# Reshaping a nanobody against a Bacteroidia acyl carrier protein

The starting design is a 119-residue nanobody (VHH) that sits against the last helix of an acyl carrier protein from Bacteroidia. Every structure here is computed, and every statement about binding is drawn from those models, with nothing measured.

Target sequence: MITLNEFVAKFASEFDETPVEKFTPSTVYKELDEWGSLTALSIISMIDEEFDKFLTGADLRSVSTIEELYGLIQTK

Starting nanobody: QVQLVESGGGLVQAGGSLRLSCGASGTVFNIFSMGWYRQASGKQRELVASIYSEGDIYYADSVKGRFTISRDNAKNTVYLQMNSLKPEDTAVYYCKAMQPGGRKLLIYWGQGTQVTVSS

Co-folded model of the target and the binder:
């Protein structure tokens, strides 16, 4: 199981234009300027690859912060 | 359903210490994580420290070496020992718990406790 810090780093790596310092466990990712359909799909794909778990767009909308997404993954 | 009650906040001089407690009650089995957020006036709420069910601990860089989080599983209580306090640690501190609820994540917040550090 990767740690929260490692997950935050992997989450950040899916973004091309957002500075890395914007990513913390407390980041409300849906409020990032770069957040949208493409980045949502990238996050779903990363989670599938790293955790072997399938999340939906509804799952991503159900939580607010990167830490909460990390916790949600553990429920799947 | 889980209820969280914080205690231990107050006014303290810079360099001092405080210990926060957060007790969880209700359906407290299988809590995935318990931790502390803080929100200073005019700032976003930030994660300060958390403990996960596998034993992993997170600390924000701003508090590493000064704050220690611990958990008493028998009491379903998490503690935050805050040492070497600075005025910039002034904030409302919130306890947060995350729990599986079937296929969903259940998120609970305490009411918050004020910590004020004077110079």
């Amino acid at each position: 199981m990767i740690t929260l810090n490692e997950f935050v780093a992997k989450f950040a790596s899916e973004f091309d234009e957002t500075p890395v310092e914007k990513f913390t466990p407390s980041t409300v990712y849906k409020e990032l300027d770069e957040w949208g359909s493409l980045t949502a799909l990238s996050i779903i794909s990363m989670i599938d690859e790293e955790f072997d778990k399938f999340l939906t767009g509804a799952d991503l909308r159900s939580v607010s912060t990167i830490e909460e997404l990390y916790g949600l993954i553990q429920t799947k | 359903q889980v209820q969280l009650v914080e205690s231990g906040g107050g006014l303290v001089q810079a360099g001092g210490s405080l210990r926060l407690s957060c007790g969880a009650s209700g359906t407290v089995f299988n809590i995935f994580s318990m931790g502390w957020y803080r929100q200073a006036s005019g700032k976003q709420r930030e994660l300060v420290a958390s403990i996960y069910s596998e034993g992993d601990i997170y600390y924000a860089d701003s508090v590493k070496g000064r704050f220690t989080i611990s958990r008493d599983n028998a009491k379903n209580t998490v503690y935050l020992q805050m040492n070497s306090l600075k005025p910039e640690d002034t904030a409302v501190y919130y306890c947060k718990a995350m729990q599986p609820g079937g296929r969903k994540l259940l998120i609970y917040w305490g009411q918050g406790t004020q910590v004020t550090v004077s110079s």

Numbering runs sequentially along each chain, not by an antibody scheme.

The target's helix presents Glu67 and Glu68, which form salt bridges with the binder's Lys96 and touch its Met98. Binder Tyr37 and Tyr52 hydrogen-bond to Glu67, while binder Leu105 and Ile107 lie against Glu68. Further along, binder Phe32 covers target Tyr70, Gly71 and Gln74, and binder Arg103 reaches target Lys76. On the other flank, binder Leu47 meets target Pro25 and Ser26, and binder Tyr58 rests on target Leu4, Asn5 and Pro25.

Each round makes substitutions in the nanobody and compares the result with the baseline, the best design so far.

## Round 1: p.Ser50Glu and p.Arg103Lys

What follows from glutamate in CDR2 and lysine in CDR3?

Prediction: The pair is expected to diminish binding sharply. Ser50 only grazes target Glu67, and Arg103 hydrogen-bonds through its backbone to target Lys76. The variant has no reliable pose to inspect, but a new carboxylate beside Glu67 could be repelled. The baseline stays.

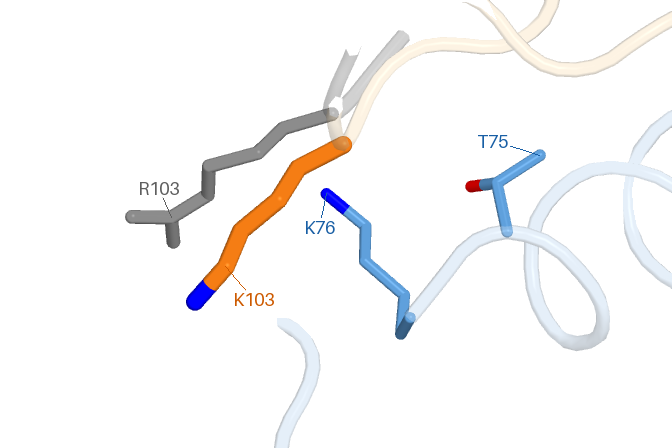
The p.Arg103Lys substitution near target Thr75 and Lys76, with the old side chain gray, the new one orange and target residues blue. Dashes in these pictures mark polar contacts in a single prediction; the description keeps to bonds found in a majority of the models.

## Round 2: p.Phe32Asn and p.Tyr58Ser

How does the design fare with small polar residues replacing rings in CDR1 and CDR2?

Prediction: It is a much poorer predicted binder. Phe32 covers target Tyr70, Gly71 and Gln74, and Tyr58 covers target Leu4, Asn5 and Pro25. The variant cannot be placed with confidence, plausibly because both patches lose their cover at once. Neither substitution is kept.

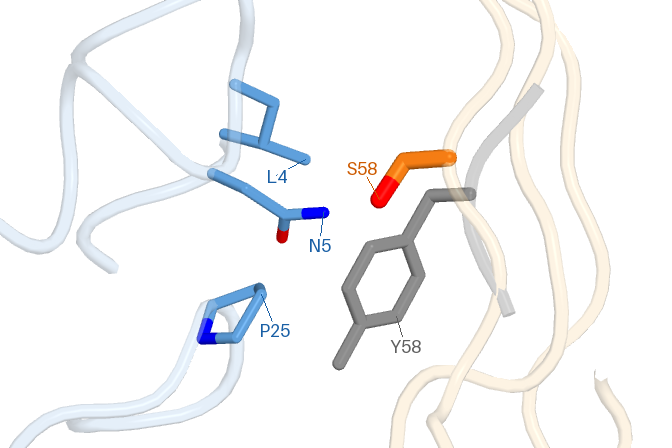
The p.Tyr58Ser substitution with target Leu4, Asn5 and Pro25.

## Round 3: p.Ser50Lys and p.Lys104Leu

What happens when CDR2 gains a lysine and CDR3 loses one?

Prediction: Predicted binding falls steeply, and both are discarded. Ser50 lightly touches target Glu67, and Lys104 brushes target Leu72 and Thr75. No dependable pose emerges. Lysine would complement Glu67 in charge, so crowding at position 50 is a possible explanation, though the loss of Lys104 may contribute.

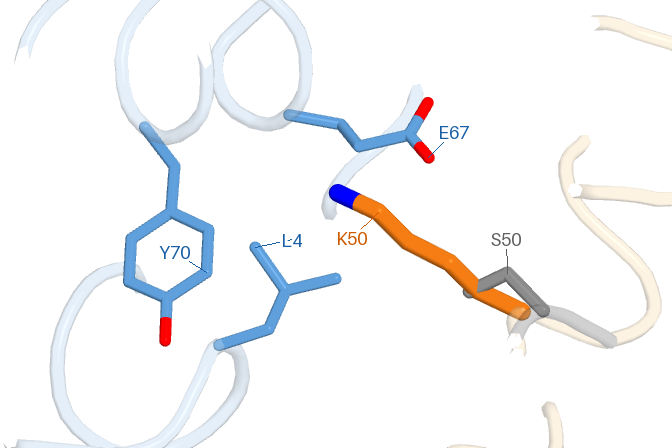
The p.Ser50Lys variant laid onto the baseline's pose, with target Leu4, Glu67 and Tyr70.

## Round 4: p.Tyr52Trp

What does a larger aromatic ring do in CDR2?

Prediction: This substitution is predicted to boost binding. Tyr52 contacts target Leu4 and Tyr70 and hydrogen-bonds to Glu67. Trp52 gives up that bond but spreads across Glu67, Tyr70, Gly71 and Gln74. Glycine leaves the helix surface open, which probably suits the broad indole ring.

Elsewhere, binder Asp56 gains a hydrogen bond to the backbone of target Leu4, binder Arg103 settles against target Lys76, and binder Phe32 shifts from target Gly71 to Thr75. Trp52 joins the baseline.

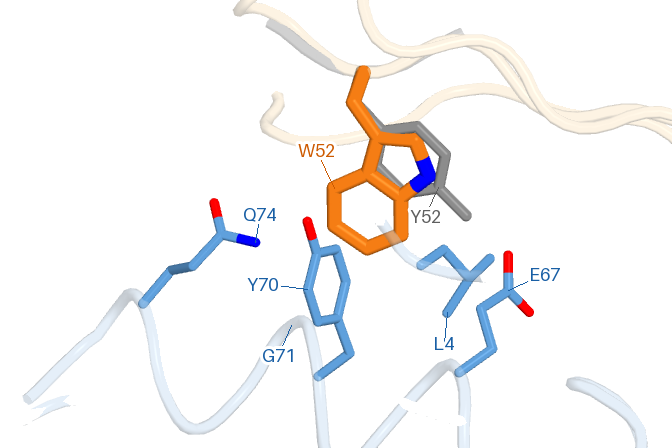
The p.Tyr52Trp substitution with target Leu4, Glu67, Tyr70, Gly71 and Gln74.

## Round 5: p.Ser33Thr and p.Ile107Tyr

What comes of enlarging one side chain in CDR1 and another in CDR3?

Prediction: The result is a far poorer predicted binder. Ser33 skims target Glu67, and Ile107 leans on target Glu68. Extra bulk might disturb the fit around these glutamates, but without a trustworthy pose that remains a guess. The baseline is unchanged.

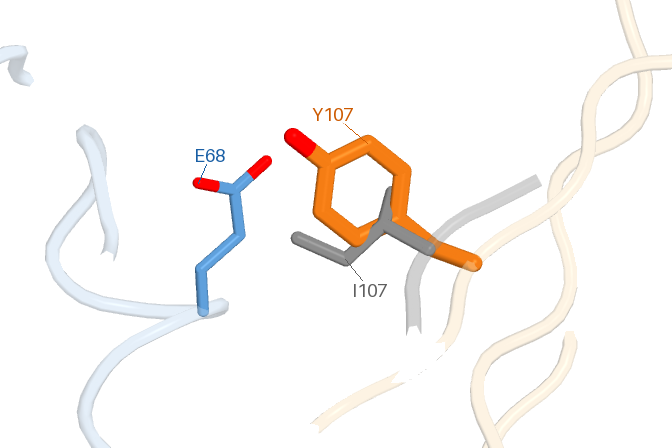
The p.Ile107Tyr substitution with target Glu68.

## Round 6: p.Phe32Ile and p.Gly101Ser

How do isoleucine in CDR1 and serine in CDR3 compare with the baseline?

Prediction: They make a better predicted binder, and both are carried forward. Phe32 lies on target Gln74 and Thr75, whereas Ile32 sits against Gly71, and binder Pro100 now reaches Thr75. Position 101 makes no lasting target contact before or after. A compact hydrophobic residue may fit better alongside Trp52, but serine could also influence the loop, so the credit is unresolved.

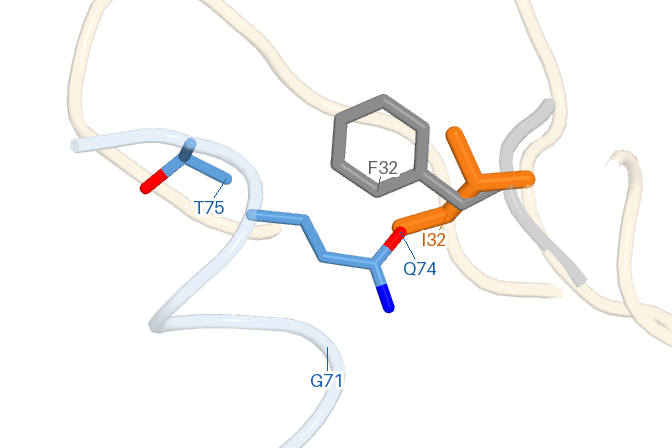
The p.Phe32Ile substitution with target Gly71, Gln74 and Thr75.

## Round 7: p.Ser50Leu and p.Arg103Lys

What is the effect of leucine in CDR2 together with lysine in CDR3?

Prediction: Modelled binding is greatly diminished, and the baseline holds. Ser50 grazes target Leu4 and Glu67. Leu50 presses against Glu67, while binder Trp52 loses that contact and binder Asp56 loses target Thr3. Lys103 retains the backbone hydrogen bonds to target Thr75 and Lys76.

Acidic, basic and hydrophobic replacements for Ser50 have all accompanied large predicted losses. That suggests limited room, although none is tested alone.

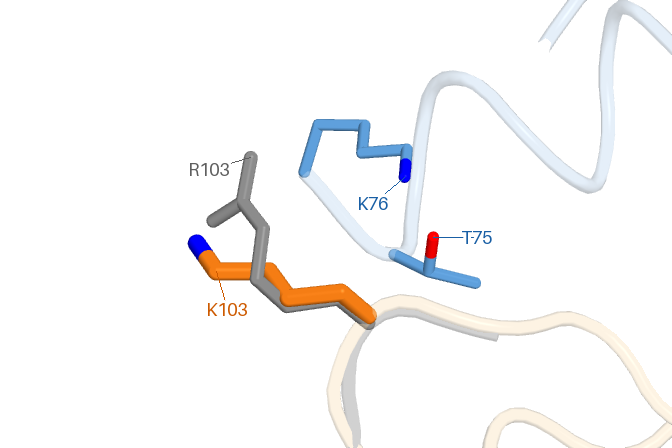
The p.Arg103Lys substitution with target Thr75 and Lys76.

## Round 8: p.Tyr58Glu and p.Leu105Val

How does the nanobody respond to glutamate in CDR2 and a shorter hydrophobic residue in CDR3?

Prediction: It becomes a much poorer predicted binder, so neither is retained. Glu58 keeps target Leu4 and Asn5 but loses Pro25. Leu105 spans target Glu68, Gly71, Leu72 and Thr75, whereas Val105 reaches only Leu72. Binder Asp56 also loses its hold on target Thr3 and Leu4. Thinner packing on both flanks is a likely cause.

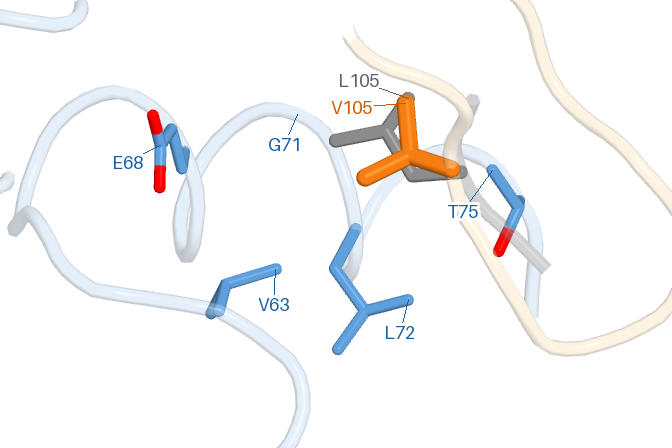
The p.Leu105Val substitution with target Val63, Glu68, Gly71, Leu72 and Thr75.

## Round 9: p.Lys96Ala and p.Arg103Asp

What if CDR3 trades two basic residues for alanine and aspartate?

Prediction: These substitutions are predicted to diminish binding severely and are dropped. Alanine cannot replace Lys96's salt bridges to target Glu67 and Glu68. Aspartate might seem a better neighbor than arginine for target Lys76, but it also makes the loop more negative against an acidic helix. The pose is too uncertain to separate these effects.

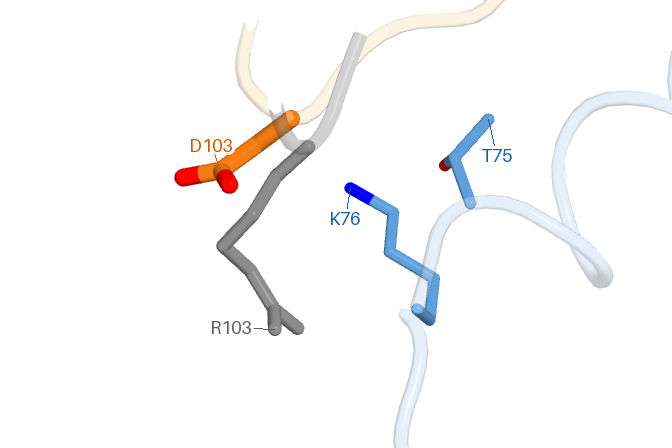
The p.Arg103Asp variant laid onto the baseline's pose, with target Thr75 and Lys76.

## Round 10: p.Met34Val and p.Pro100Gln

What do valine in CDR1 and glutamine in CDR3 bring?

Prediction: Together they boost predicted binding, and both enter the baseline. Neither Met34 nor Val34 has a steady target contact, and Gln100 rests on target Thr75 as proline does. The contacts do not explain the gain.

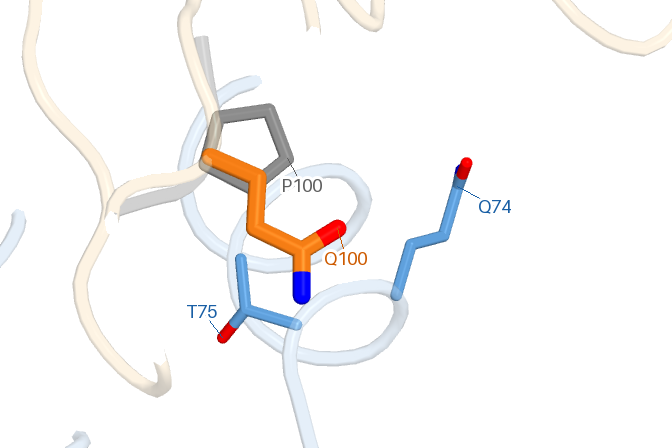
The p.Pro100Gln substitution with target Gln74 and Thr75.

## Round 11: p.Lys96His and p.Leu105Gln

How do histidine and glutamine serve at these CDR3 positions?

Prediction: A far poorer predicted binder results, and the baseline stands. Histidine is shorter than lysine and mostly uncharged at neutral pH, making it an unlikely substitute in the salt bridges to target Glu67 and Glu68. Glutamine puts a polar amide where leucine covers target Gly71 and Leu72. Either could matter, and the model offers no convincing pose.

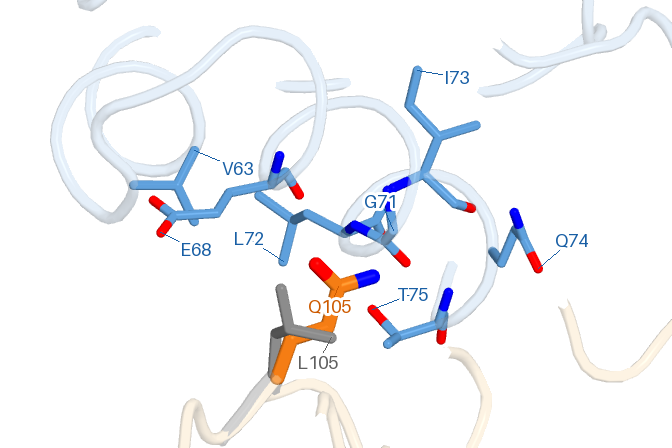
The p.Leu105Gln variant laid onto the baseline's pose, with target Val63, Glu68, Gly71, Leu72, Ile73, Gln74 and Thr75.

## Round 12: p.Trp52Lys and p.Arg103Gln

What follows from lysine in CDR2 and glutamine in CDR3?

Prediction: Expected binding drops heavily, and both are set aside. In this baseline, Trp52 covers target Leu4, Glu67, Tyr70, Gly71 and Gln74, while Arg103 meets target Thr75 and Lys76. The variant's placement is uncertain. A slender lysine probably cannot replace the ring's broad surface, though glutamine's part is unknown.

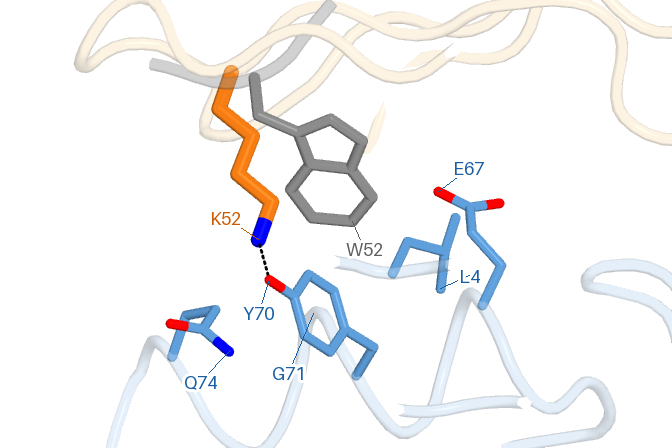
The p.Trp52Lys substitution with target Leu4, Glu67, Tyr70, Gly71 and Gln74.

## Round 13: p.Tyr58Phe and p.Arg103His

What happens when CDR2 loses a hydroxyl and CDR3 gains a histidine?

Prediction: Predicted binding is about the same, so the baseline is kept. Phe58 preserves the contacts with target Leu4, Asn5 and Pro25, suggesting that the ring matters more than the hydroxyl. His103 keeps the backbone hydrogen bonds to target Thr75 and Lys76 and adds one to Thr75's backbone. It sheds both arginine's packing against Lys76 and the like-charge pairing, changes that may offset each other.

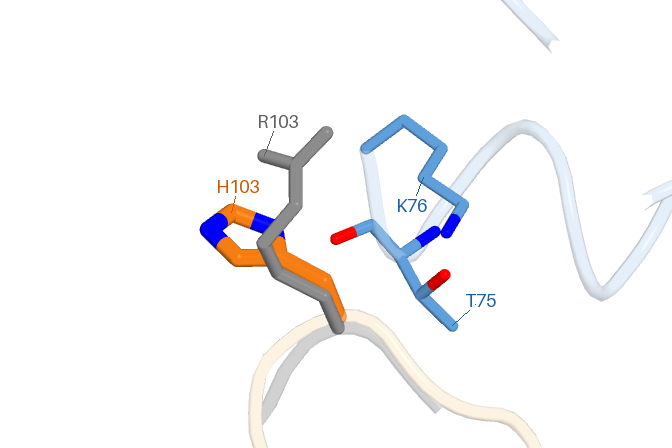
The p.Arg103His substitution with target Thr75 and Lys76.

## Round 14: p.Ile32Gly and p.Leu105Val

What is the effect of trimming hydrophobic side chains in CDR1 and CDR3?

Prediction: The trimming is predicted to diminish binding greatly and is not adopted. Gly32 loses isoleucine's contact with target Gly71, and Val105 again holds only target Leu72. Binder Tyr37 stops packing against target Glu67, and binder Asp56 loses its bond to target Leu4. Withdrawing both side chains from Gly71 may loosen the wider interface.

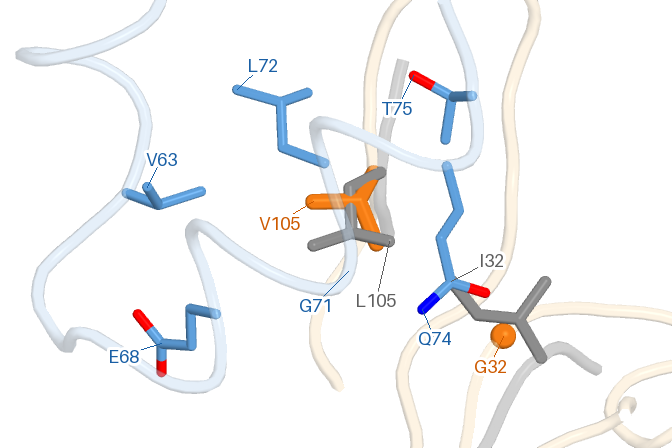
The p.Leu105Val and p.Ile32Gly substitutions with target Val63, Glu68, Gly71, Leu72, Gln74 and Thr75.

## Round 15: p.Ser101Pro and p.Arg103Glu

How does CDR3 take a proline and a charge reversal?

Prediction: This variant is a much poorer predicted binder and goes no further. Position 101 still has no steady target contact. Glu103 loses the backbone hydrogen bonds to target Thr75 and Lys76 and only brushes them, despite its opposite charge to lysine. Binder Tyr37 and Leu105 also lose their packing against target Glu67 and Glu68, respectively. Proline may distort the loop, or the added acid may be unfavorable.

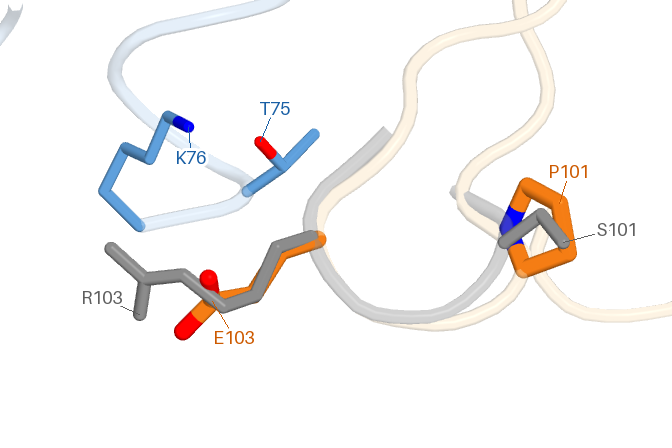
The p.Arg103Glu and p.Ser101Pro substitutions with target Thr75 and Lys76.

## Round 16: p.Gln100Ala

What does shortening this CDR3 side chain do?

Prediction: Modelled binding is essentially unchanged. Gln100 rests against target Thr75, which Ala100 only skims, so that side-chain contact appears to contribute little. Glutamine remains in the baseline.

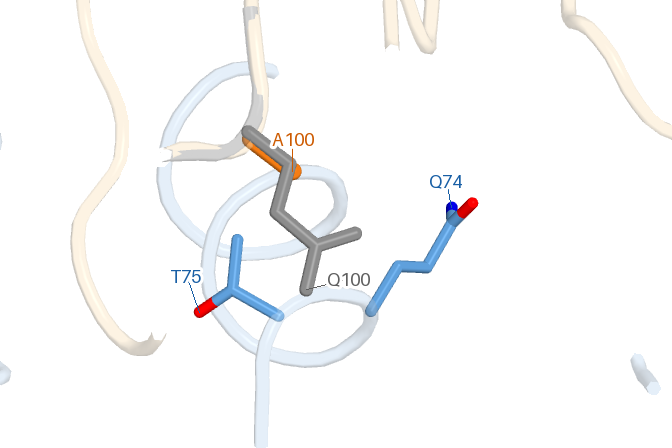
The p.Gln100Ala substitution with target Gln74 and Thr75.

## Round 17: p.Met98Leu and p.Arg103Ser

How do leucine and serine fare together in CDR3?

Prediction: The pair is predicted to boost binding, and both are kept. Met98 touches target Glu67 and Glu68, while Leu98 touches only Glu68. Ser103 maintains the backbone hydrogen bonds to target Thr75 and Lys76 without placing a positive charge beside the lysine. That relief may help, but histidine also removes the charge in round 13 with no net gain, so serine's size or Leu98 could be responsible.

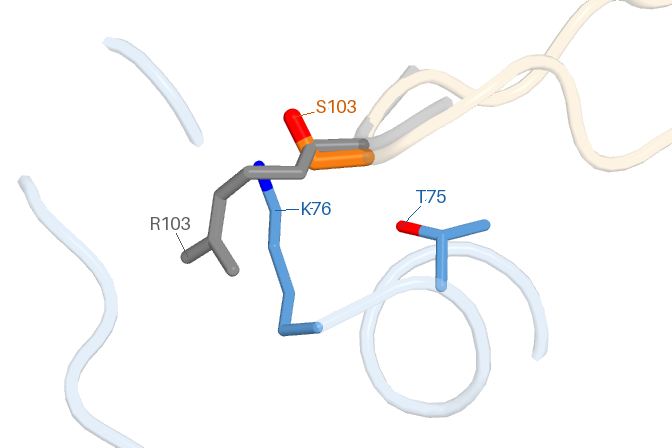
The p.Arg103Ser substitution with target Thr75 and Lys76.

## The resulting design

The best design overall carries p.Phe32Ile, p.Met34Val, p.Tyr52Trp, p.Met98Leu, p.Pro100Gln, p.Gly101Ser and p.Arg103Ser. It is a far better predicted binder than the starting nanobody, with a confidently modelled interface.

Final sequence: QVQLVESGGGLVQAGGSLRLSCGASGTVFNIISVGWYRQASGKQRELVASIWSEGDIYYADSVKGRFTISRDNAKNTVYLQMNSLKPEDTAVYYCKALQQSGSKLLIYWGQGTQVTVSS

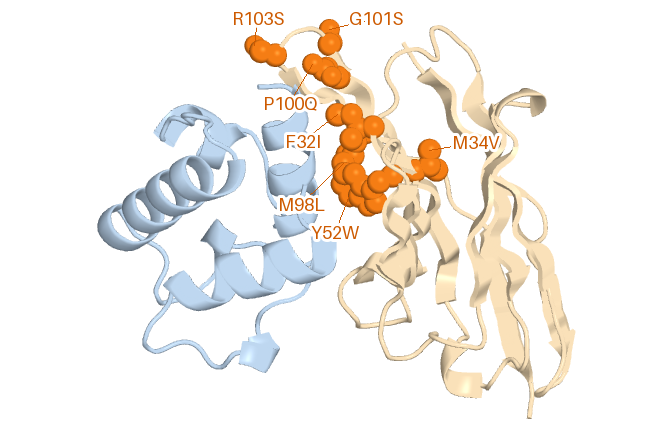
The whole final complex, with the target pale blue, the binder pale orange and side chains that differ from the start as orange spheres.

## What this target wants from a binder

The predictions favor close coverage of the target's last helix. Binder Lys96 supplies a long, positive side chain for target Glu67 and Glu68, surrounded by binder Tyr37, Leu47, Leu98 and Ile107. A broad tryptophan at binder position 52, the only gain traced to a single substitution, covers the surface around target Tyr70 and Gly71. Binder position 105 appears to need leucine's hydrophobic reach, and position 32 does well with isoleucine.

At the edges, the models favor an aromatic ring at binder position 58 over target Leu4, Asn5 and Pro25, with binder Asp56 bonding to Leu4's backbone. Binder position 103 holds target Thr75 and Lys76 through its backbone, and a small, neutral serine suits it. Binder position 100 accepts either glutamine or alanine.

The predictions argue against enlarging binder Ser50, replacing Lys96, losing the rings at 52 and 58, shortening Leu105 or making it polar, and putting an acid at 103. Each warning comes from paired substitutions, so it is a reason for caution rather than proof against one residue.